An isoleucine on a strand of the target lies at the centre of this site, between a run of acidic residues and the face of a helix. The target is a DUF2969 domain-containing protein from Secundilactobacillus, possibly just one domain of it, and the binder is a 124-residue nanobody. Every structure and every effect on binding described here comes from computation, not experiment.

Target sequence: MSKKNRPVEVAIDEDNRDGKDVLVIKVKEKEVGVVTPTDDGGFAAKLFDDRPIRVKTQNEAVELLLSNYNLHH

Starting nanobody: QVQLQESGGGLVQAGESLRLSCAASGGTSSLRVMGWFRQAPGKEREFVASILPRPEFTYAMDFVKGRFTISRDNSKNTLYLQMNSLKPEDTAVYYCAASRRGSISWSISEYDYWGQGTQVTVSS

Predicted complex (target, then binder):
């Protein structure tokens, strides 16, 4: 018990930004990234202020953001 | 008002499958997110999988990915968890949870409604 603090608190929130339906990734209640639809039917995964990475699906984008954020878990 | 009722738990052998159901009733139009948590003896309740409805987006934790599939029957307001290739470490009480917010969250505090749970026991 003394070695456990809190589980990592992750949330995936739906939001609307500039008329687009996005997914906002939060860790410990702070935004760390966003998944935005692109004109080609894909998605852009942006972690913090990093250059967005283009992927084909929302799940790929979310997994990429969580993996890149939590590299040591 | 909103009520969640789980069913489908039981005792199975390792490698077998179970399908859990969660029927939602009472004011269900306010619900945005539904999902599953589980609690093993002596452990904290942990997030398993969840679904956002429109557009549909599902997420499942790595420890069940490829084995568990979450789905929802919108016409029946029923959430499902198909659990394949069950392992003894999957033994837990499984809880259905729901929120009025469009947020899939690992934190139990973010969910407004909970079922009473259904026991899943996987023997080796």
């Amino acid at each position: 018990m003394s070695k456990k603090n809190r589980p990592v608190e992750v949330a995936i929130d739906e939001d609307n930004r500039d008329g687009k339906d996005v997914l906002v990734i939060k860790v410990k209640e702070k935004e760390v990234g966003v998944v935005t639809p692109t004109d080609d039917g894909g998605f852009a995964a942006k972690l913090f202020d990093d250059r967005p990475i283009r992927v084909k699906t929302q799940n790929e984008a979310v997994e990429l953001l969580l993996s890149n954020y939590n590299l040591h878990h | 008002q909103v009520q969640l009722q789980e069913s489908g738990g039981g005792l199975v052998q390792a490698g077998e499958s179970l399908r859990l159901s969660c029927a939602a009733s009472g004011g269900t139009s306010s619900l945005r997110v539904m999902g599953w948590f589980r609690q093993a003896p002596g452990k904290e309740r942990e997030f398993v999988a969840s679904i956002l409805p429109r557009p549909e987006f599902t997420y499942a934790m790595d420890f069940v990915k490829g084995r568990f599939t979450i789905s929802r029957d919108n016409s029946k307001n029923t959430l499902y968890l198909q659990m394949n290739s069950l392992k003894p470490e999957d033994t837990a009480v499984y809880y259905c949870a729901a929120s009025r917010r469009g947020s899939i969250s690992w934190s139990i505090s973010e969910y407004d409604y909970w079922g009473q749970g259904t026991q899943v026991t996987v023997s080796s």

Residues are numbered sequentially along each chain, not by an antibody scheme. The central isoleucine is target Ile12. The nanobody's CDR2 loop lies across it and the helix, while CDR3 makes backbone hydrogen bonds to target Val10, Ile12 and Glu14. Each step makes substitutions in the running best, which is initially the starting nanobody.

## Step 1: positions 57 and 59

What do p.Phe57Leu and p.Tyr59Phe do? In CDR2, Phe57 rests against target Ile12, Leu23, Gln58, Asn59 and Val62, and Tyr59 against target Ile12, Val62, Glu63 and Leu66.

The variant is far less likely to bind, by the model, and is dropped. It cannot be placed reliably on the target. Both substitutions are conservative, so the fit may depend on the ring at 57, the hydroxyl at 59, or both.

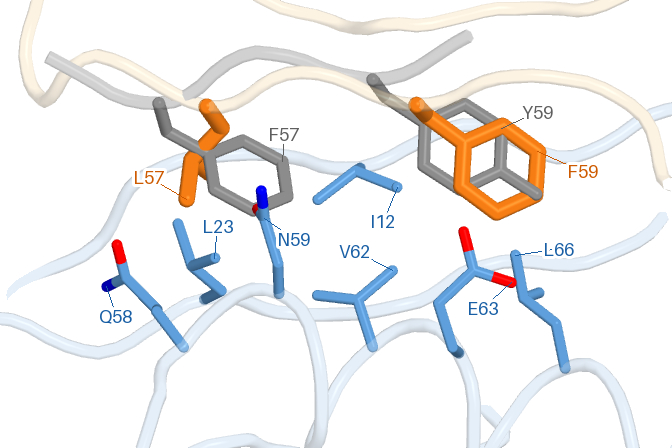
Nanobody p.Phe57Leu and p.Tyr59Phe beside target Ile12, Leu23, Val62 and Glu63, with old side chains gray, new ones orange and target residues blue. Only one of the repeated predictions is pictured each time, with dashes for its possible hydrogen bonds; the discussion ignores those that don't recur across predictions.

## Step 2: positions 57 and 102

How does p.Phe57Ser fare with p.Gly102Arg? Phe57 spans the target's strands and helix, and CDR3's Gly102 makes a backbone hydrogen bond with target Glu14.

Predicted affinity is much lower, and the start is kept. No dependable pose emerges. Serine probably leaves the nonpolar patch uncovered, and arginine may not fit where glycine sits.

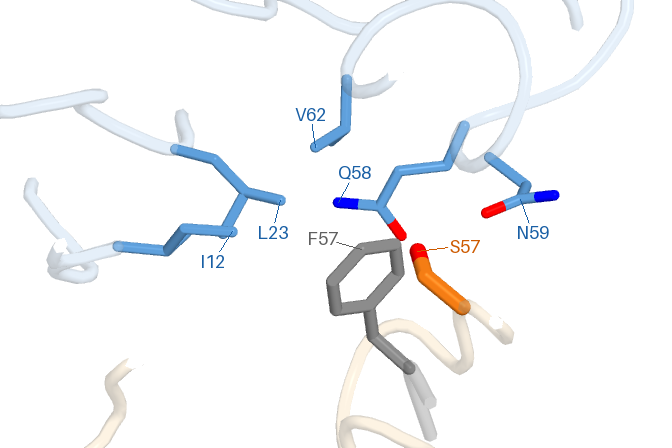
Nanobody p.Phe57Ser with target Ile12, Leu23 and Val62.

## Step 3: positions 52 and 59

What follows from p.Leu52His and p.Tyr59Val? CDR2's Leu52 only grazes target Glu14 and Leu23, while Tyr59 lies along the target helix.

The pair is predicted to destabilize the complex severely and is discarded. The binding geometry becomes uncertain. Valine may be too short to reach across target Ile12 and Leu66, though histidine could also contribute.

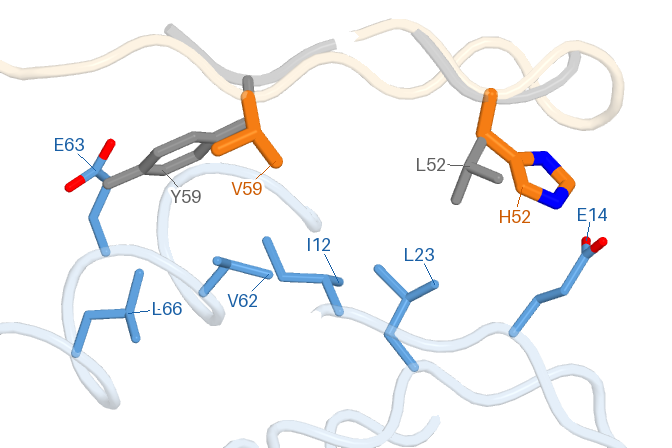
Nanobody p.Leu52His and p.Tyr59Val, laid onto the earlier pose, with target Ile12, Glu14, Leu23 and Leu66.

## Step 4: positions 104 and 106

What happens in CDR3 with p.Ile104Tyr and p.Trp106Phe? Ile104 pairs its backbone with target Ile12. Trp106 does the same with target Val10, and its side chain covers both of those residues.

This design is expected to be a much weaker binder and is set aside. The model finds no convincing placement. Backbone pairing probably relies on well-fitted side chains, and here one grows while the other shrinks.

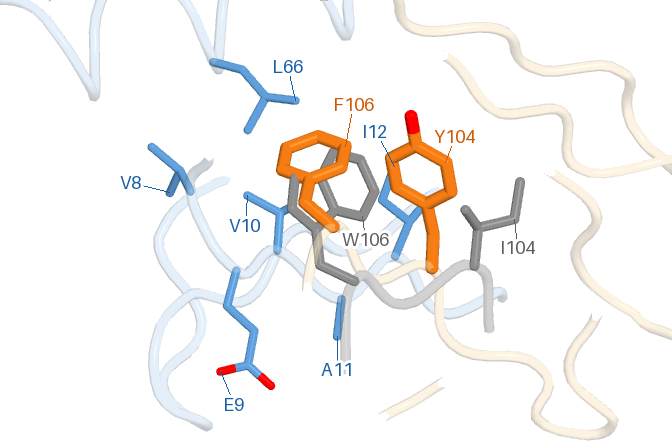
Nanobody p.Ile104Tyr and p.Trp106Phe with target Val10, Ala11, Ile12 and Leu66.

## Step 5: positions 57 and 102

What about p.Phe57Ile with p.Gly102Arg? These replace the ring over target Ile12, Leu23 and Val62 and the glycine bonded to target Glu14.

The modelled interaction gets far weaker, so neither is kept. Again the pose is unresolved. Keeping position 57 hydrophobic is not enough in this pairing, but the arginine shared with step 2 could explain both results.

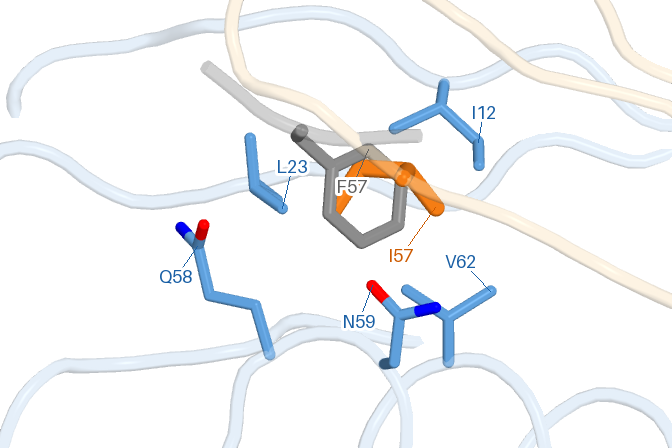
Nanobody p.Phe57Ile with target Ile12, Leu23 and Val62.

## Step 6: positions 52 and 104

What is the effect of p.Leu52Tyr and p.Ile104Gln? Leu52 brushes target Glu14 and Leu23, and Ile104 is backbone-bonded to target Ile12.

By the model, binding becomes much less likely, and the start stays. There is no trustworthy complex to inspect. Glutamine favors strand geometry less than β-branched isoleucine does, which may loosen the pairing, and tyrosine may crowd CDR2.

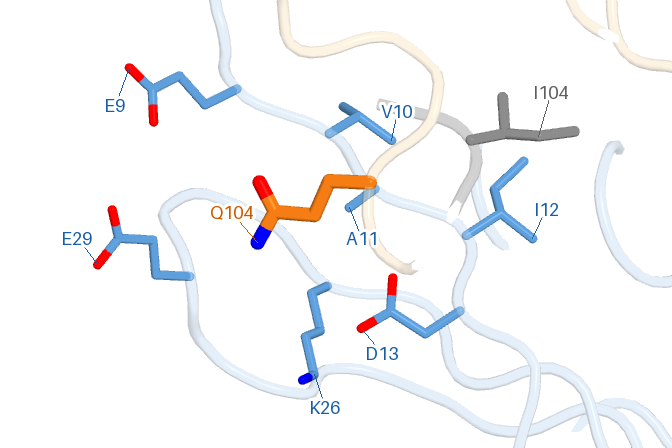
Nanobody p.Ile104Gln, laid onto the earlier pose, with target Ala11, Ile12 and Asp13.

## Step 7: positions 57 and 103

How do p.Phe57Glu and p.Ser103Ile affect the complex? Phe57 covers the patch around target Leu23, and CDR3's Ser103 hydrogen-bonds to target Asp13.

Predicted affinity falls steeply, and the variant is dropped. Its position on the target is left in doubt. Glutamate would bring charge to a largely nonpolar patch and isoleucine lacks serine's hydroxyl, so either could be costly.

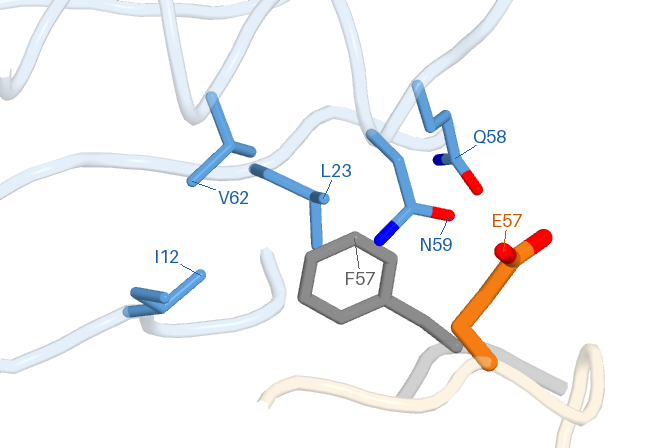
Nanobody p.Phe57Glu, laid onto the earlier pose, with target Ile12, Leu23 and Val62.

## Step 8: positions 55 and 110

What comes of p.Pro55Thr and p.Glu110Lys? Neither Pro55 in CDR2 nor Glu110 in CDR3 touches the target consistently.

The pair is predicted to stabilize the complex, and this design becomes the running best. Thr55 hydrogen-bonds to target Glu14 through both backbone and side chain and touches target Asp21, while Lys110 forms a salt bridge with target Glu29. Nanobody Pro53 and Arg54 now engage target Glu14, and Arg54 also bridges to target Asp21. Nanobody Arg32 and Gly102 lose their bonds to target Glu14, and Tyr59 leaves target Leu66.

Replacing proline frees a backbone NH, and the charge reversal suits an acidic surface. Both plausibly help, but their shares cannot be separated.

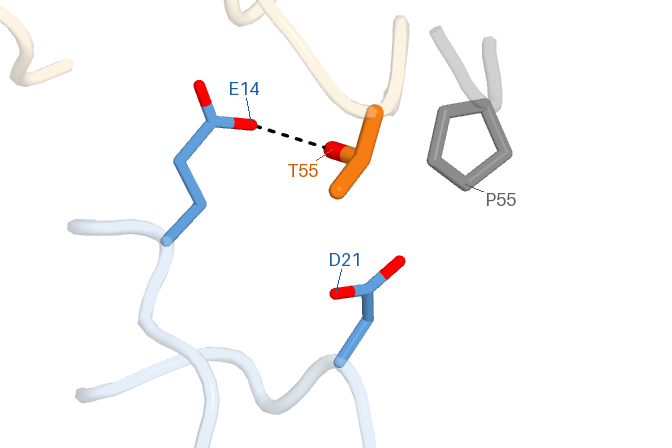
Nanobody p.Pro55Thr with target Glu14 and Asp21.

## Step 9: positions 55 and 104

How does the new running best respond to p.Thr55Ala and p.Ile104Phe? Thr55 contacts target Glu14 and Asp21, and Ile104 pairs with target Ile12.

The result is expected to be a far weaker binder and is not kept. No reliable arrangement is found. Alanine removes a hydroxyl, but this is also the third setback involving Ile104, so its shape may matter.

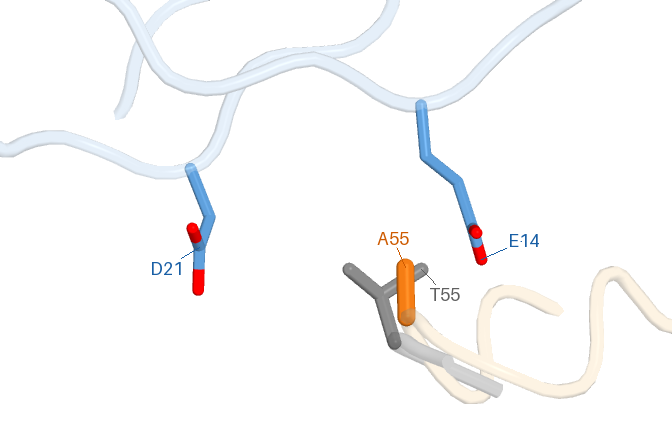
Nanobody p.Thr55Ala with target Glu14 and Asp21.

## Step 10: positions 52 and 103

What do p.Leu52Ser and p.Ser103Ala change? Leu52 now leans on target Glu14, and Ser103 hydrogen-bonds to target Asp13.

The modelled interaction weakens greatly, and both are discarded. Ser52 hydrogen-bonds to target Glu14, while Ala103 merely touches target Asp13. Nanobody Pro53 and Thr55 lose packing against target Glu14 and Asp21, respectively. The new bond apparently cannot repay the lost bond and packing.

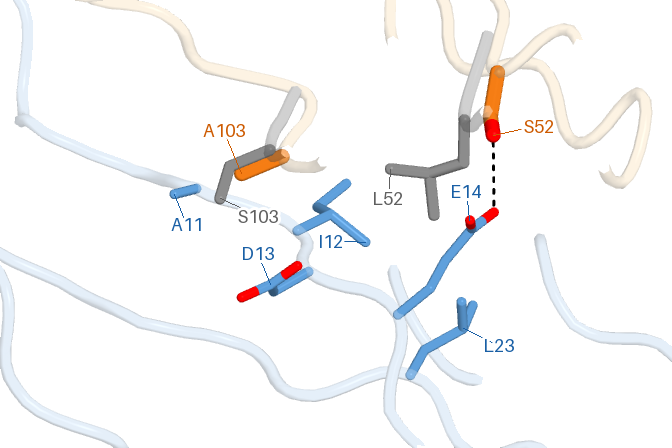
Nanobody p.Leu52Ser and p.Ser103Ala with target Asp13, Glu14 and Leu23.

## Step 11: positions 56 and 59

Where do p.Glu56Tyr and p.Tyr59Asn lead? CDR2's Glu56 skims target Glu14. Tyr59 sits against target Ile12, Val62 and Glu63, and hydrogen-bonds to the last.

The model rates this variant far less likely to bind, so the running best holds. Tyr56 only grazes target Gln58, and Asn59 makes no lasting contact. The nanobody shifts: Thr55 reaches target Leu23 and Gln58, and Trp106 lets go of target Val10. The ring at 59 may help hold the whole pose.

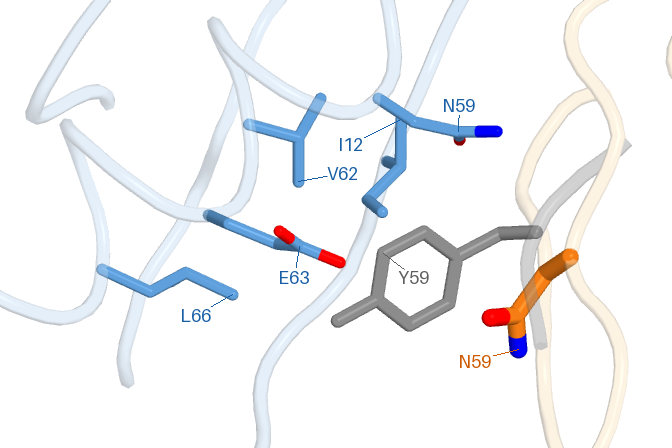
Nanobody p.Tyr59Asn with target Ile12, Val62, Glu63 and Leu66.

## Step 12: positions 52 and 103

What results from p.Leu52Val and p.Ser103Phe? The old residues meet target Glu14 and Asp13, respectively.

A large destabilization of the complex is predicted, and the pair is dropped. The model settles on no clear pose. Like isoleucine and alanine, phenylalanine has no side-chain donor for target Asp13, a possible common cause, though valine may add to the loss.

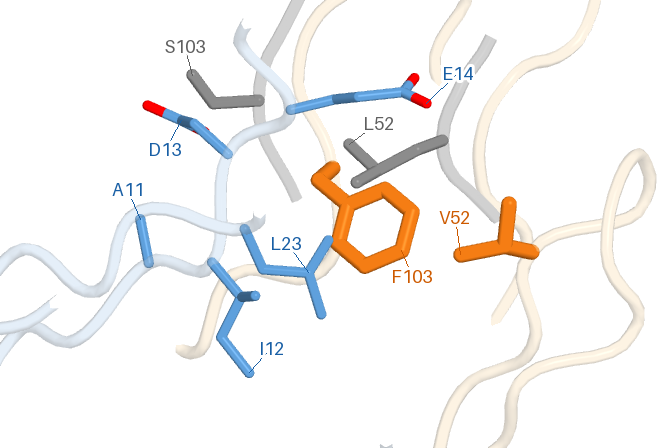
Nanobody p.Leu52Val and p.Ser103Phe with target Asp13, Glu14 and Leu23.

## Step 13: positions 54 and 57

How do p.Arg54Leu and p.Phe57Leu fare? CDR2's Arg54 has a backbone hydrogen bond to target Glu14 and a salt bridge with target Asp21, and Phe57 spans the strands and helix.

Predicted affinity is far lower, and neither is carried forward. Leu54 keeps the backbone bond but loses the salt bridge. Leu57 touches the same target residues as phenylalanine did. The missing charge is the visible suspect, although leucine may also fill the patch less fully.

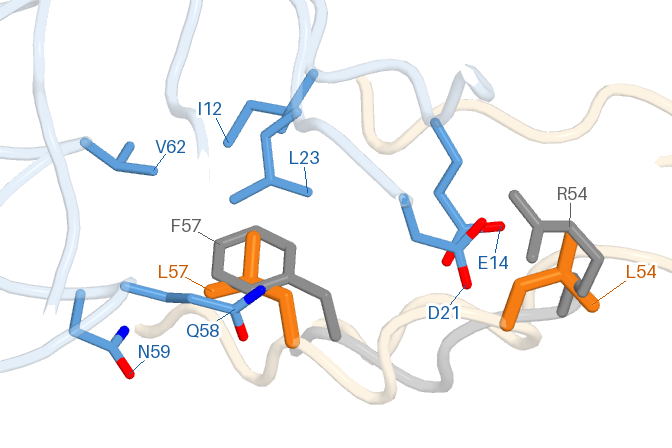
Nanobody p.Arg54Leu and p.Phe57Leu with target Ile12, Glu14, Asp21 and Leu23.

## Step 14: positions 52 and 59

What happens with p.Leu52Phe and p.Tyr59Arg? Leu52 touches target Glu14, and Tyr59 meets target Ile12, Val62 and Glu63.

This design is expected to be a weaker binder, by a smaller margin than the earlier losses, and is set aside. Phe52 reaches target Ile12, Glu14 and Leu23. Arg59 still touches target Ile12 and Val62 and forms a salt bridge with target Glu63. Nanobody Arg54 and Thr55 lose their backbone bonds to target Glu14, which instead gains a salt bridge with Arg54 and a bond with Gly102. Arginine's long chain may partly stand in for the ring, but the contacts do not clearly explain the decline.

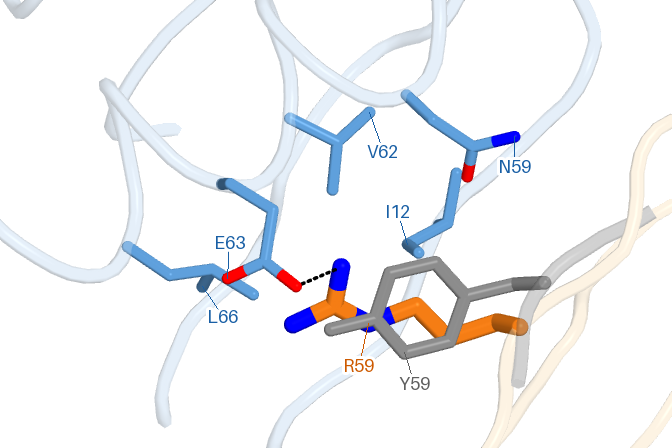
Nanobody p.Tyr59Arg with target Ile12, Val62 and Glu63.

## Step 15: positions 52 and 57

What is the effect of p.Leu52Val with p.Phe57Trp? Leu52 rests on target Glu14, and Phe57 on the patch running from target Ile12 to Gln58.

The modelled interaction gets much weaker, leaving the running best unchanged. Val52 scarcely reaches target Glu14. Trp57 hydrogen-bonds to target Asn59 but loses target Gln58. Nanobody Arg54 loses its bonds to target Glu14 and Asp21, despite new CDR3 contacts with target Val10 and Leu66. The altered sizes may displace CDR2 from the acidic residues.

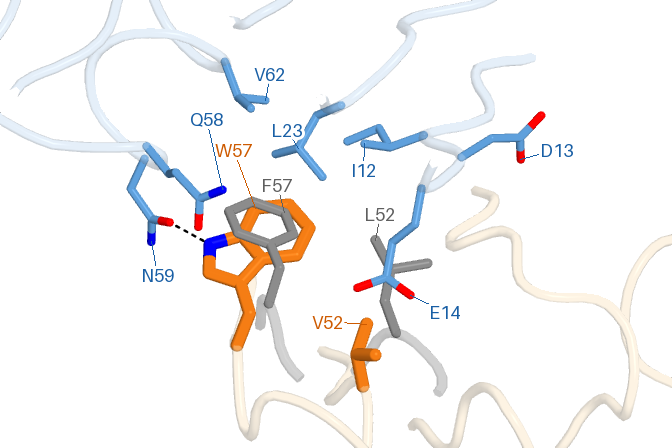
Nanobody p.Leu52Val and p.Phe57Trp with target Ile12, Glu14, Leu23 and Asn59.

## Step 16: positions 53 and 109

What follows from p.Pro53Leu and p.Ser109Glu? CDR2's Pro53 touches target Glu14, while CDR3's Ser109 has no regular target partner.

The variant is more likely to bind, by the model, and becomes the running best. Neither new side chain makes a persistent target contact. Nanobody Arg54 trades its backbone bond to target Glu14 for a salt bridge, and Thr55 loses both hydrogen bonds to that residue. Nanobody Gly102 regains its bond to target Glu14, and Tyr59 again reaches target Leu66. The benefit seems indirect, perhaps from CDR2 relaxing without its proline, but neither substitution is tested alone.

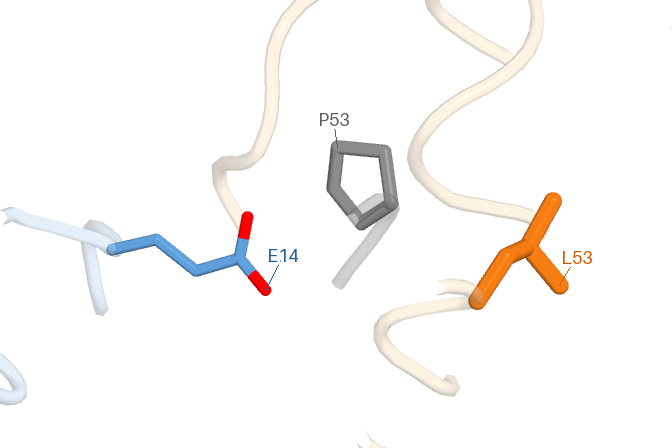
Nanobody p.Pro53Leu with target Glu14.

## Step 17: positions 57 and 59

What do p.Phe57Gly and p.Tyr59Lys do? Together the two old rings cover target Ile12, Leu23 and the helix from Gln58 to Leu66.

Predicted affinity drops sharply, and both are discarded. Gly57 only brushes target Gln58. Lys59 touches target Ile12 and forms a salt bridge with target Glu63, but misses target Val62 and Leu66. Nanobody Glu109 also comes near the like-charged target Glu9. One salt bridge probably cannot replace so much nonpolar contact.

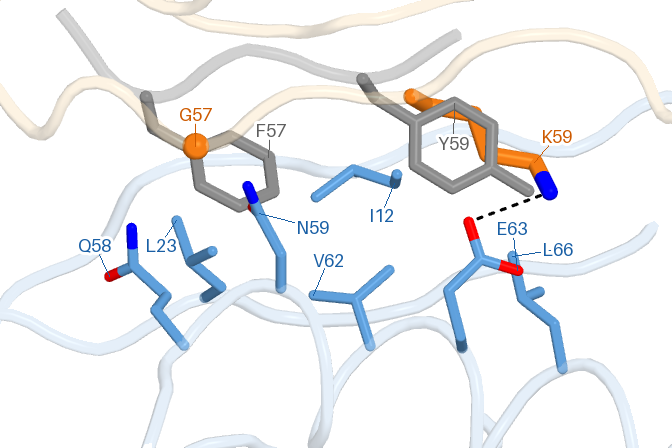
Nanobody p.Phe57Gly and p.Tyr59Lys with target Ile12, Leu23, Val62, Glu63 and Leu66.

## The resulting design

The overall best comes from step 16 and carries p.Pro53Leu, p.Pro55Thr, p.Ser109Glu and p.Glu110Lys. It is expected to be a much stronger binder than the start, and its interface is modelled with confidence.

Final nanobody: QVQLQESGGGLVQAGESLRLSCAASGGTSSLRVMGWFRQAPGKEREFVASILLRTEFTYAMDFVKGRFTISRDNSKNTLYLQMNSLKPEDTAVYYCAASRRGSISWSIEKYDYWGQGTQVTVSS

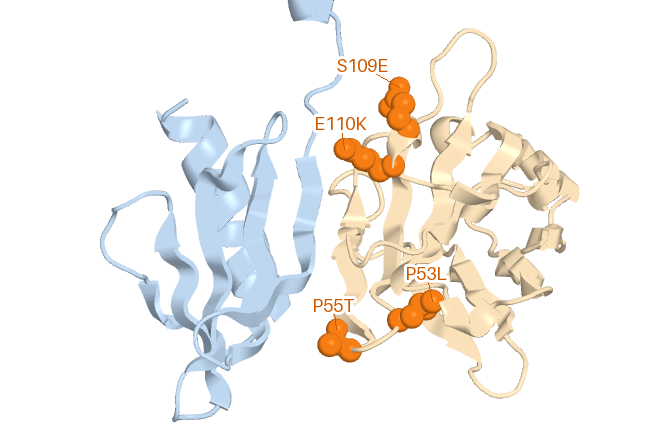
The whole final complex, with the target pale blue, the nanobody pale orange and side chains that differ from the start as orange spheres.

## What this target wants

The predictions favor nonpolar cover around target Ile12, supplied by nanobody Phe57, Tyr59 and Trp106 and extending to target Val10, Leu23, Val62 and Leu66. They also favor a CDR3 that pairs with the target strand through Gly102, Ile104 and Trp106, with the small hydrogen-bond donor Ser103 facing target Asp13. Nanobody Leu52 keeps a medium-sized nonpolar chain against target Glu14, and Thr58 bonds through its backbone to target Asn59.

Around this core, the favored design meets acids with positive charge: nanobody Arg54 with target Glu14 and Asp21, Lys65 with target Glu63, and Lys110 with target Glu29. Both predicted gains combine the removal of a CDR2 proline with a CDR3 substitution, at positions outside the core.

The predictions disfavor replacing the core aromatics, even conservatively, adding bulk at nanobody positions 102 to 104, or removing the hydroxyl at 103 or the charge at 54. Because every step changes two residues, these preferences are inferred from pairs rather than established position by position.